Biochemist: The target is an acyl-CoA synthetase from Enterobacterales, possibly just one domain: MSQQGLEALLRPKSIAVIGASMKPHRAGYLMMRNLLAGGFNGPVLPVTPAWKAVLGVMAWPDIASLPFTPDLAILCTNASRNPALLDALGAKGCKRALSFLLHVAT

The starting binder is a nanobody, numbered sequentially rather than by an antibody scheme: QVQLVETGGGLVQAGGSLRLSCAASGRTSGIAIVAWFRQAPGTEREFVALILGERLKIYADSVKGRFVISRDNDKNMAYLQMNSLKSEDTAIYYCGAIRDNGGTYTVSPGGIDYWGQGTQVTVSS

Modelled complex:
């Protein structure tokens, strides 16, 4: 493993949130709130077809439309979508992804 | 190759505080994510908090504003400071770690590479 690859994972300079949401019960909402409140000092790129903005941050309708390749993508969608989303992230050149599976069902 | 040991659990009154520690030993240099999960009787393990590297901290909604995760790489330690504890925080708390593999990681019970034994936290009224 390269030290540069580990540094990019440990200290990402930009983060895309795939499945960002304005619905408070969704993982994509929780993730956006955490990133915006948590002292991360780089671009946060919400990806969703449903909103033009998430928590005041301009959203992008899909991964392909992102203005640049993010260092890290956080997948906040149903895990069944992960293969297709990872393919799209690979096409965008994003090498690091984290699938965030919350136990939010009650 | 990595052992995790949680300490700091116990019995505490509602409104009180506890600090959980997670000590890592073995081949720790490749650990990218440390996470805390908890499990109450009759439930699945639920995500509490994670720290990626030393700076990116993500919290479950149920603990936001009350819990603080941190990591000390020099000591191979991670911490969960738990404040304003409520009875619904009663659970076994588990430290988990995910090793960097150059690719994609899943933050869920099935995606954790190493688990600690757990420490009981009991919040009484």
């Amino acid at each position: 493993m390269s030290q540069q690859g580990l540094e990019a994972l440990l200290r990402p300079k930009s983060i895309a949130v795939i499945g960002a949401s304005m619905k408070p019960h969704r993982a994509g909402y929780l993730m956006m709130r955490n990133l915006l409140a948590g002292g991360f000092n780089g671009p946060v790129l919400p990806v969703t077809p449903a909103w033009k903005a998430v928590l005041g941050v301009m959203a992008w309708p899909d991964i392909a439309s992102l203005p640049f390749t993010p260092d890290l993508a956080i997948l906040c969608t149903n895990a069944s979508r992960n293969p297709a989303l990872l393919d799209a992230l690979g096409a965008k050149g994003c090498k690091r992804a984290l699938s965030f599976l919350l136990h939010v069902a009650t | 190759q990595v052992q995790l040991v949680e300490t700091g659990g116990g019995l505490v009154q509602a409104g009180g505080s506890l600090r959980l520690s997670c000590a890592a030993s073995g081949r720790t240099s490749g650990i990218a994510i440390v996470a805390w999960f908890r499990q109450a009787p009759g439930t699945e393990r639920e995500f509490v908090a994670l720290i990626l590297g030393e700076r990116l901290k993500i919290y479950a909604d149920s603990v936001k504003g009350r819990f603080v995760i941190s990591r000390d790489n020099d000591k191979n330690m991670a911490y969960l400071q738990m404040n304003s504890l409520k009875s619904e925080d009663t659970a076994i708390y588990y430290c988990g770690a995910i090793r960097d593999n150059g690719g994609t990681y899943t933050v869920s019970p099935g995606g954790i590479d190493y688990w600690g034994q757990g420490t009981q936290v009991t919040v009484s009224s």

How does it sit?

Structural biologist: Its CDR3 pairs backbone to backbone with the target strand from Ala97 to Leu101, and its Asp100 forms a salt bridge with target Arg96. CDR2 lies against the target helix bearing Met31 and Asn34, with CDR1 and the framework contributing nearby. All structures and outcomes here are computed predictions, untested by experiment.

Biochemist: Each step mutates the best design so far, the incumbent. What does R55L/Y59A do in CDR2?

Structural biologist: Arg55 sits near the like-charged target Arg11, and Tyr59's backbone hydrogen-bonds to target Asn34. The pair underperforms in silico. Leu55 grazes target Leu10 and Ala59 keeps the bond, but binder Val107 loses its backbone bond to target Leu101, which may outweigh any relief from repulsion.

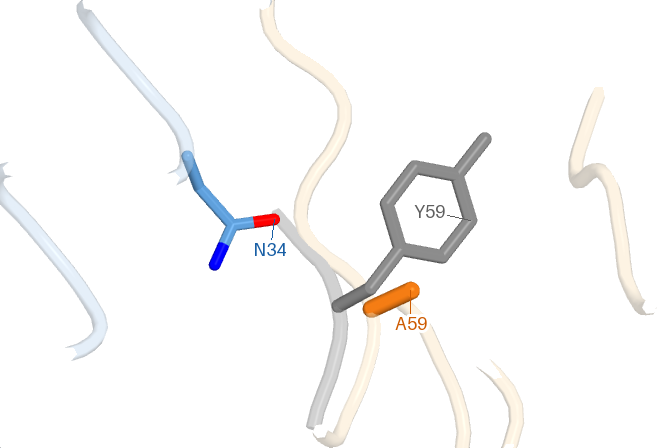
Y59A beside Asn34, with the old side chain gray, the new one orange and target residues blue. Each close-up shows one of several predicted models, with close polar atoms joined by dashes; only those that persist from model to model count as bonds in the text.

Biochemist: And I58T/D100W?

Structural biologist: Ile58 rests against target Met31, Asn34 and Phe100; Asp100 touches target Leu6 besides bridging to Arg96. Predicted binding is far weaker, with no reliable placement of the binder. Losing either the hydrophobic contact or the charge pair could be responsible.

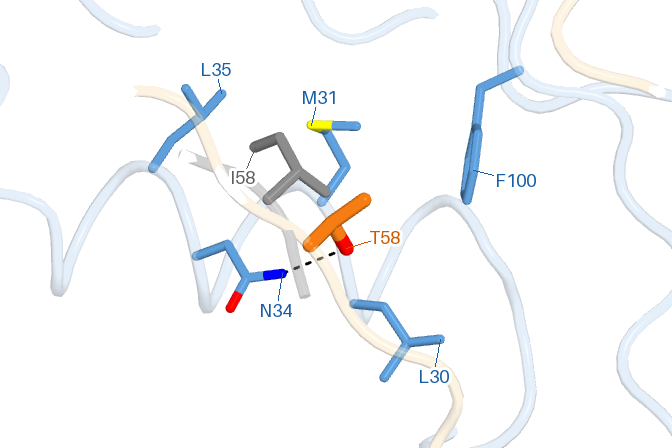
I58T with target Leu30, Met31, Asn34, Leu35 and Phe100.

Biochemist: What about A32P/P109I?

Structural biologist: Ala32 in CDR1 only brushes target Leu9 and Leu10, and Pro109 in CDR3 has no consistent partner. This version scores above the incumbent and replaces it. Pro32 settles against target Leu9, while Ile109 skims target Leu102, which binder Phe37 and Val107 now contact. Extra hydrophobic packing may help, though neither mutation can be credited alone.

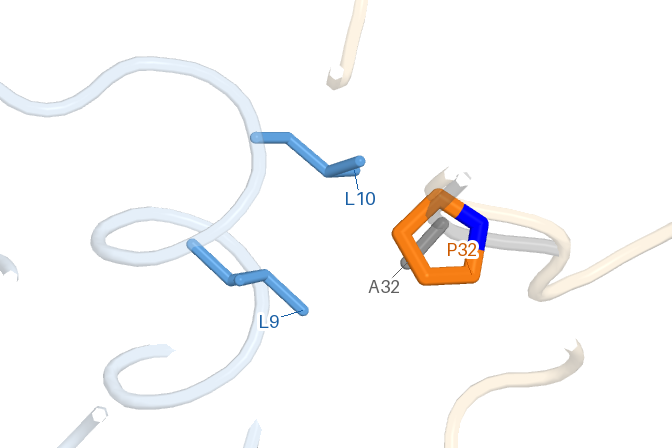
A32P with target Leu9 and Leu10.

Biochemist: On that background, L50F/G102D?

Structural biologist: Leu50 in CDR2 contacts target Phe100, and Gly102 in CDR3 lies at the fringe of target Met1 and Arg96. The modelled interaction gets stronger, so both mutations are carried forward. Phe50 spans target Met31, Leu98 and Phe100, whereas Asp102 just grazes Met1. The ring may fill that hydrophobic patch better, but the pair cannot establish that.

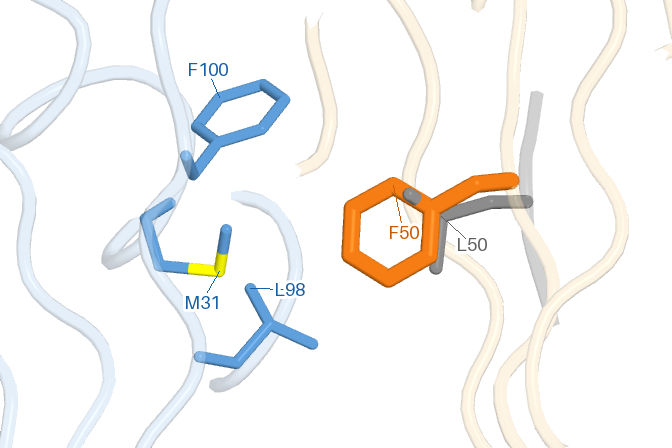
L50F with target Met31, Leu98 and Phe100.

Biochemist: How about Y59F/S108E?

Structural biologist: Tyr59 has its backbone bond to target Asn34, and Ser108 leans on target Leu101. The variant is predicted to bind worse. Phe59 keeps the bond, but Glu108 scarcely reaches target Leu101 and His103, and binder Thr106 and Val107 lose their hold on Leu101. A charge may suit that leucine poorly, although both variants altering Tyr59 lose Val107's bond there.

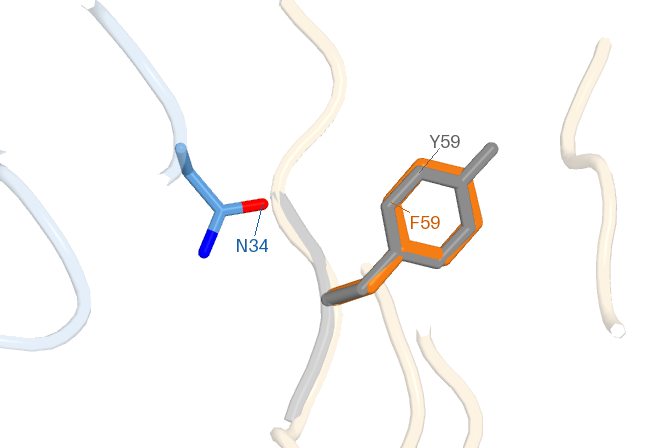
Y59F beside target Asn34.

Biochemist: What happens with I58D?

Structural biologist: Ile58 lies against target Met31 and Asn34. Aspartate scores far below the incumbent, and no dependable binding arrangement emerges. Burying a charge in these largely nonpolar surroundings is probably costly.

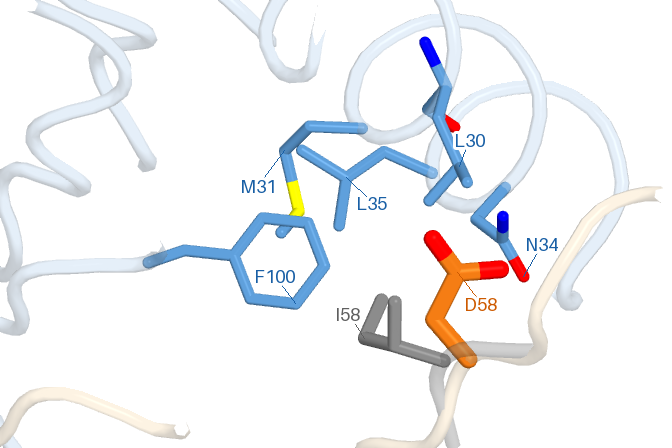
I58D laid onto the earlier design's pose, with target Leu30, Met31, Asn34, Leu35 and Phe100.

Biochemist: And the reversion F50L?

Structural biologist: Phe50 covers target Met31, Leu98 and Phe100. Predicted binding is about unchanged, and the incumbent stays. Leu50 retains only Phe100, while binder Phe37, Val107 and Ile109 pick up target Leu102, perhaps compensating. So the ring alone does not explain the earlier gain.

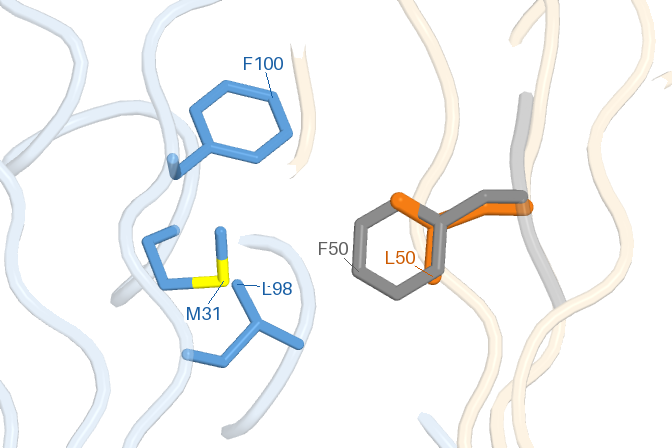
F50L with target Met31, Leu98 and Phe100.

Biochemist: What does I58L do?

Structural biologist: It swaps the isoleucine against target Met31 and Asn34 for its isomer. The modelled interaction gets much weaker. Leu58 keeps both partners and adds target Leu30 and Phe100, so the contacts do not explain it. With threonine and aspartate also faring badly, the site may need both isoleucine's shape and its hydrophobicity.

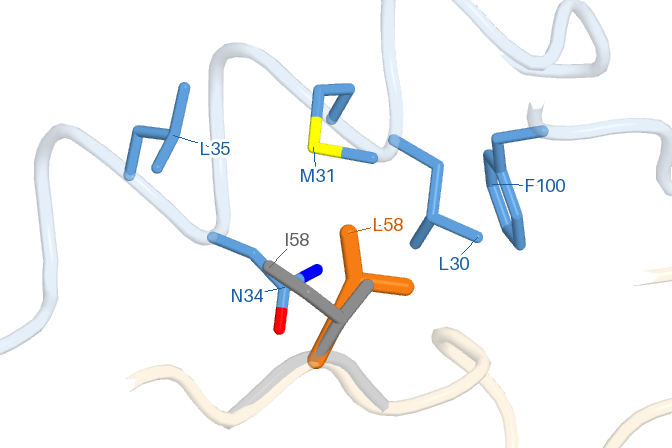
I58L with target Leu30, Met31, Asn34, Leu35 and Phe100.

Biochemist: And F50A?

Structural biologist: That removes the ring from target Met31, Leu98 and Phe100, and the design underperforms by a wide margin in silico. Ala50 makes no lasting contact, and binder Ile33 loses target Leu98. The position seems to need hydrophobic bulk, which either leucine or phenylalanine supplies.

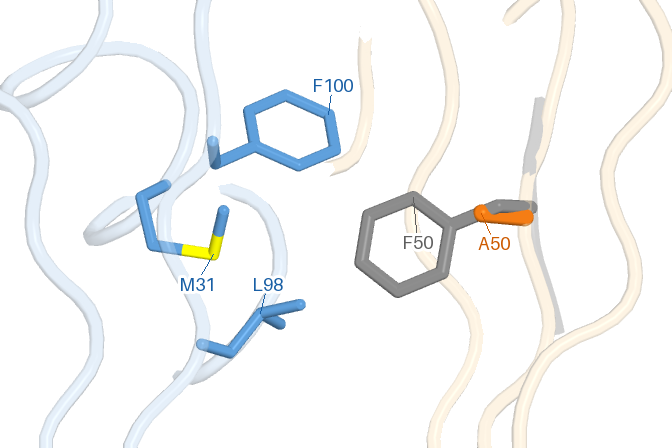
F50A with target Met31, Leu98 and Phe100.

Biochemist: What about reverting with P32A/D102G?

Structural biologist: Pro32 rests on target Leu9, and Asp102 hardly meets target Met1. The result scores level with the incumbent, which stays. Ala32 only brushes Leu9 and Gly102 skims target Arg96, but binder Asp100 gains Leu9 and Gly103 bonds to Arg96. Neighbours apparently compensate.

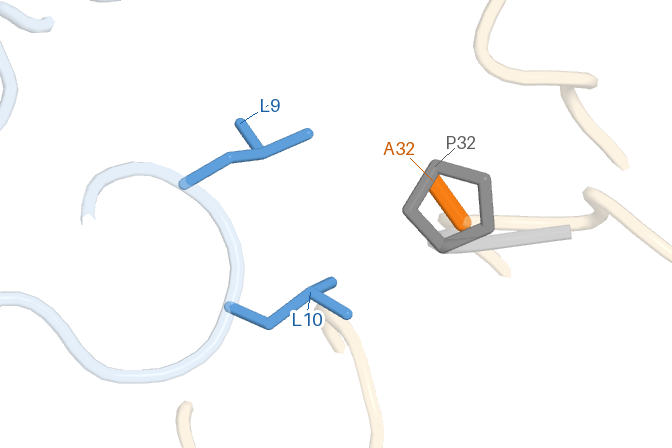
P32A with target Leu9 and Leu10.

Biochemist: How does L56F fare?

Structural biologist: Leu56 in CDR2 touches target Ile15. Phenylalanine is predicted to bind much worse, despite reaching target Ile15, Leu35 and Ile74. Those contacts give no explanation, though the ring may be too bulky to fit comfortably.

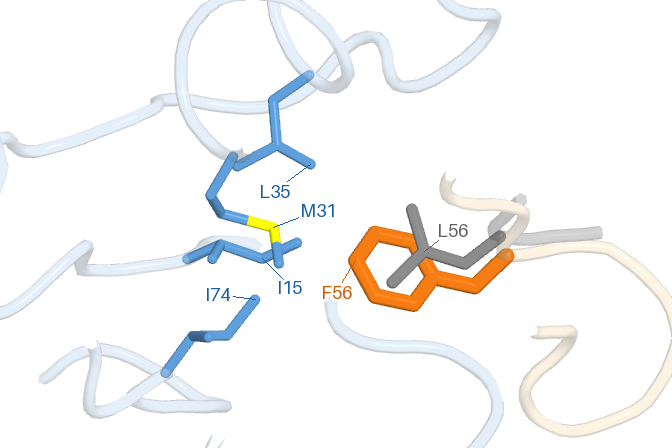
L56F with target Ile15, Met31, Leu35 and Ile74.

Biochemist: And Y105L, in CDR3?

Structural biologist: Tyr105 contacts target Leu9 and Arg96, hydrogen-bonds to Arg96, and pairs its backbone with target Ala97 and Ser99. Leucine outperforms it in silico, giving a new incumbent. Leu105 keeps only the Ser99 pairing, while binder Asp102 settles onto target Met1 and Gly103's backbone bonds to Arg96. The gain may come from the loop resettling.

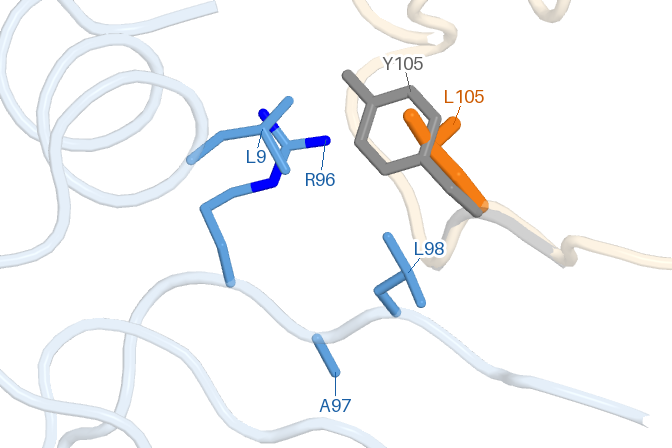
Y105L with target Leu9, Arg96, Ala97 and Leu98.

Biochemist: Then V107L?

Structural biologist: Val107 touches target Leu98 and Phe100 and forms backbone bonds with target Ser99 and Leu101. The modelled interaction holds steady, so valine stays. Leu107 preserves those bonds and trades Leu98 for target Leu102, apparently an even exchange.

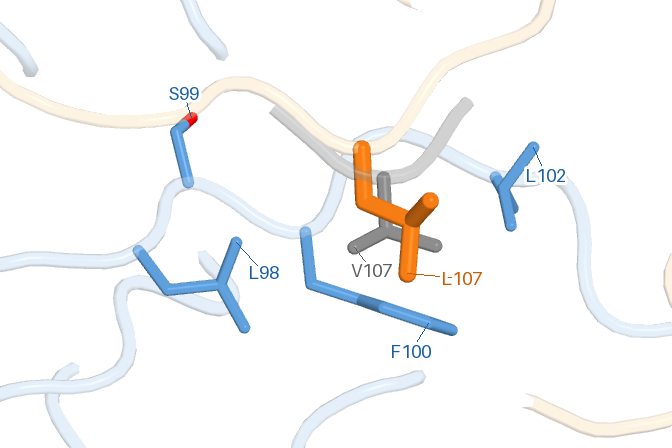
V107L with target Leu98, Ser99, Phe100 and Leu102.

Biochemist: What about L56G?

Structural biologist: In this incumbent, Leu56 lies against target Leu35. Predicted binding is far weaker with glycine. It has no stable partner and the binder shifts, pulling its Phe50 off target Met31 and Phe100, and its Leu52 off target Leu9. Given the phenylalanine result, a medium-sized hydrophobic side chain probably anchors CDR2 best.

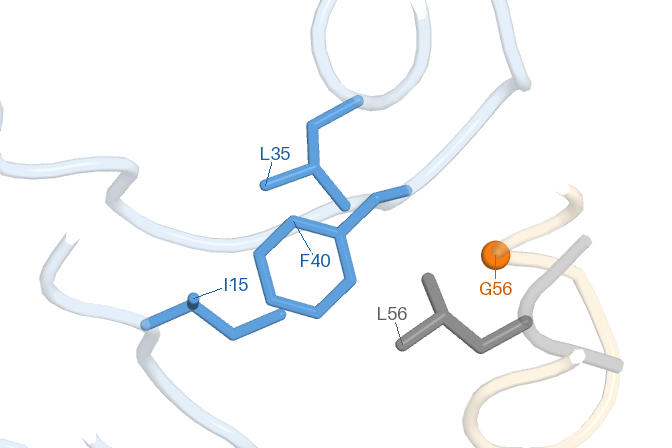
L56G with target Ile15, Leu35 and Phe40.

Biochemist: And L105W?

Structural biologist: Leu105 engages through its backbone, at target Ser99. Tryptophan scores about the same, so leucine remains. Trp105 adds target Leu10, Arg96 and Leu98 and restores the Ala97 pairing, but binder Pro32 and Leu52 lose target Leu9, possibly cancelling the benefit. Size alone therefore cannot explain why tyrosine does less well.

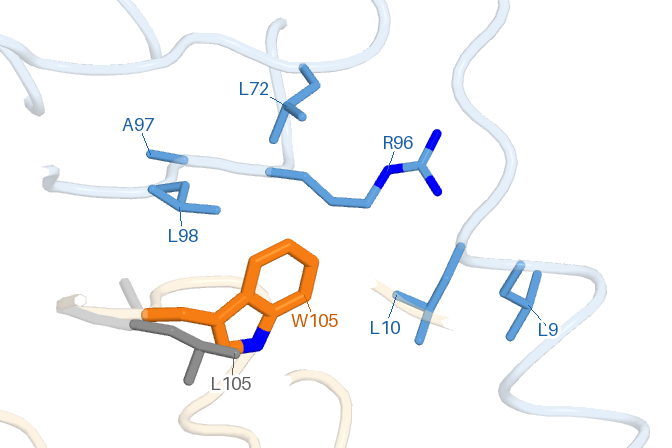
L105W with target Leu9, Leu10, Leu72, Arg96, Ala97 and Leu98.

Biochemist: What does D102G/T104V do?

Structural biologist: Asp102 contacts target Met1, and Thr104 lies along target Ala97 and Leu98. The pair is predicted to bind about as well as the incumbent and is not kept. Gly102 merely grazes target Met1 and Arg96, while Val104 keeps threonine's partners and adds target Leu86. A small loss and gain may offset each other.

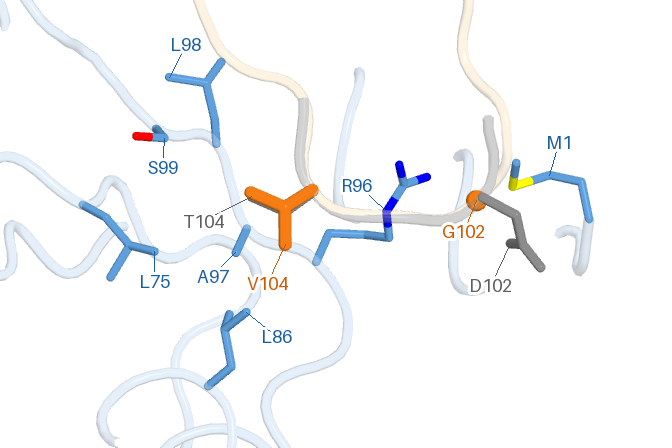
D102G/T104V with target Met1, Leu75, Leu86, Arg96, Ala97, Leu98 and Ser99.

Biochemist: Which design is best overall?

Structural biologist: The one carrying A32P/L50F/G102D/Y105L/P109I, which scores far above the start and has a confidently modelled interface: QVQLVETGGGLVQAGGSLRLSCAASGRTSGIPIVAWFRQAPGTEREFVAFILGERLKIYADSVKGRFVISRDNDKNMAYLQMNSLKSEDTAIYYCGAIRDNDGTLTVSIGGIDYWGQGTQVTVSS

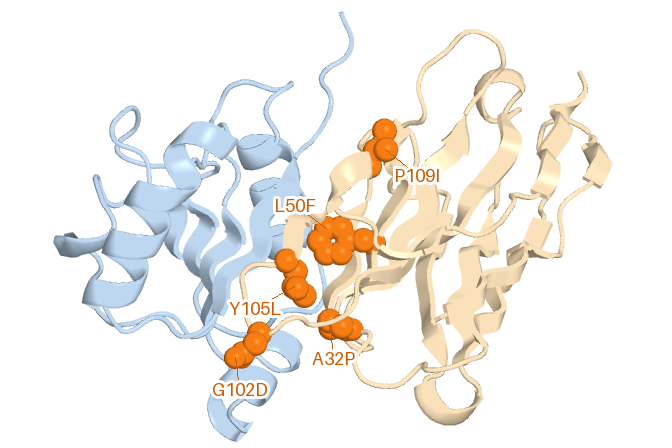
The final complex, with the target pale blue, the binder pale orange and side chains differing from the start as orange spheres.

Biochemist: So what does this target want from a binder?

Structural biologist: The predictions favor a CDR3 whose backbone pairs with target Ser99 and Leu101, alongside closely fitted hydrophobic side chains in CDR2. On the binder, that means isoleucine at 58 against target Met31 and Asn34, leucine at 56 near target Leu35, and phenylalanine or leucine at 50 against target Phe100. Binder position 105 does better with leucine or tryptophan than tyrosine, and 107 accepts valine or leucine.

The best design also keeps salt bridges from its Asp61 and Asp100 to target Arg33 and Arg96, respectively, though neither is tested alone. The predictions argue against shrinking binder positions 50 or 56 to tiny residues, putting a ring at 56, or replacing Ile58 with a charged residue or even leucine. Additional contacts do not by themselves mean stronger predicted binding.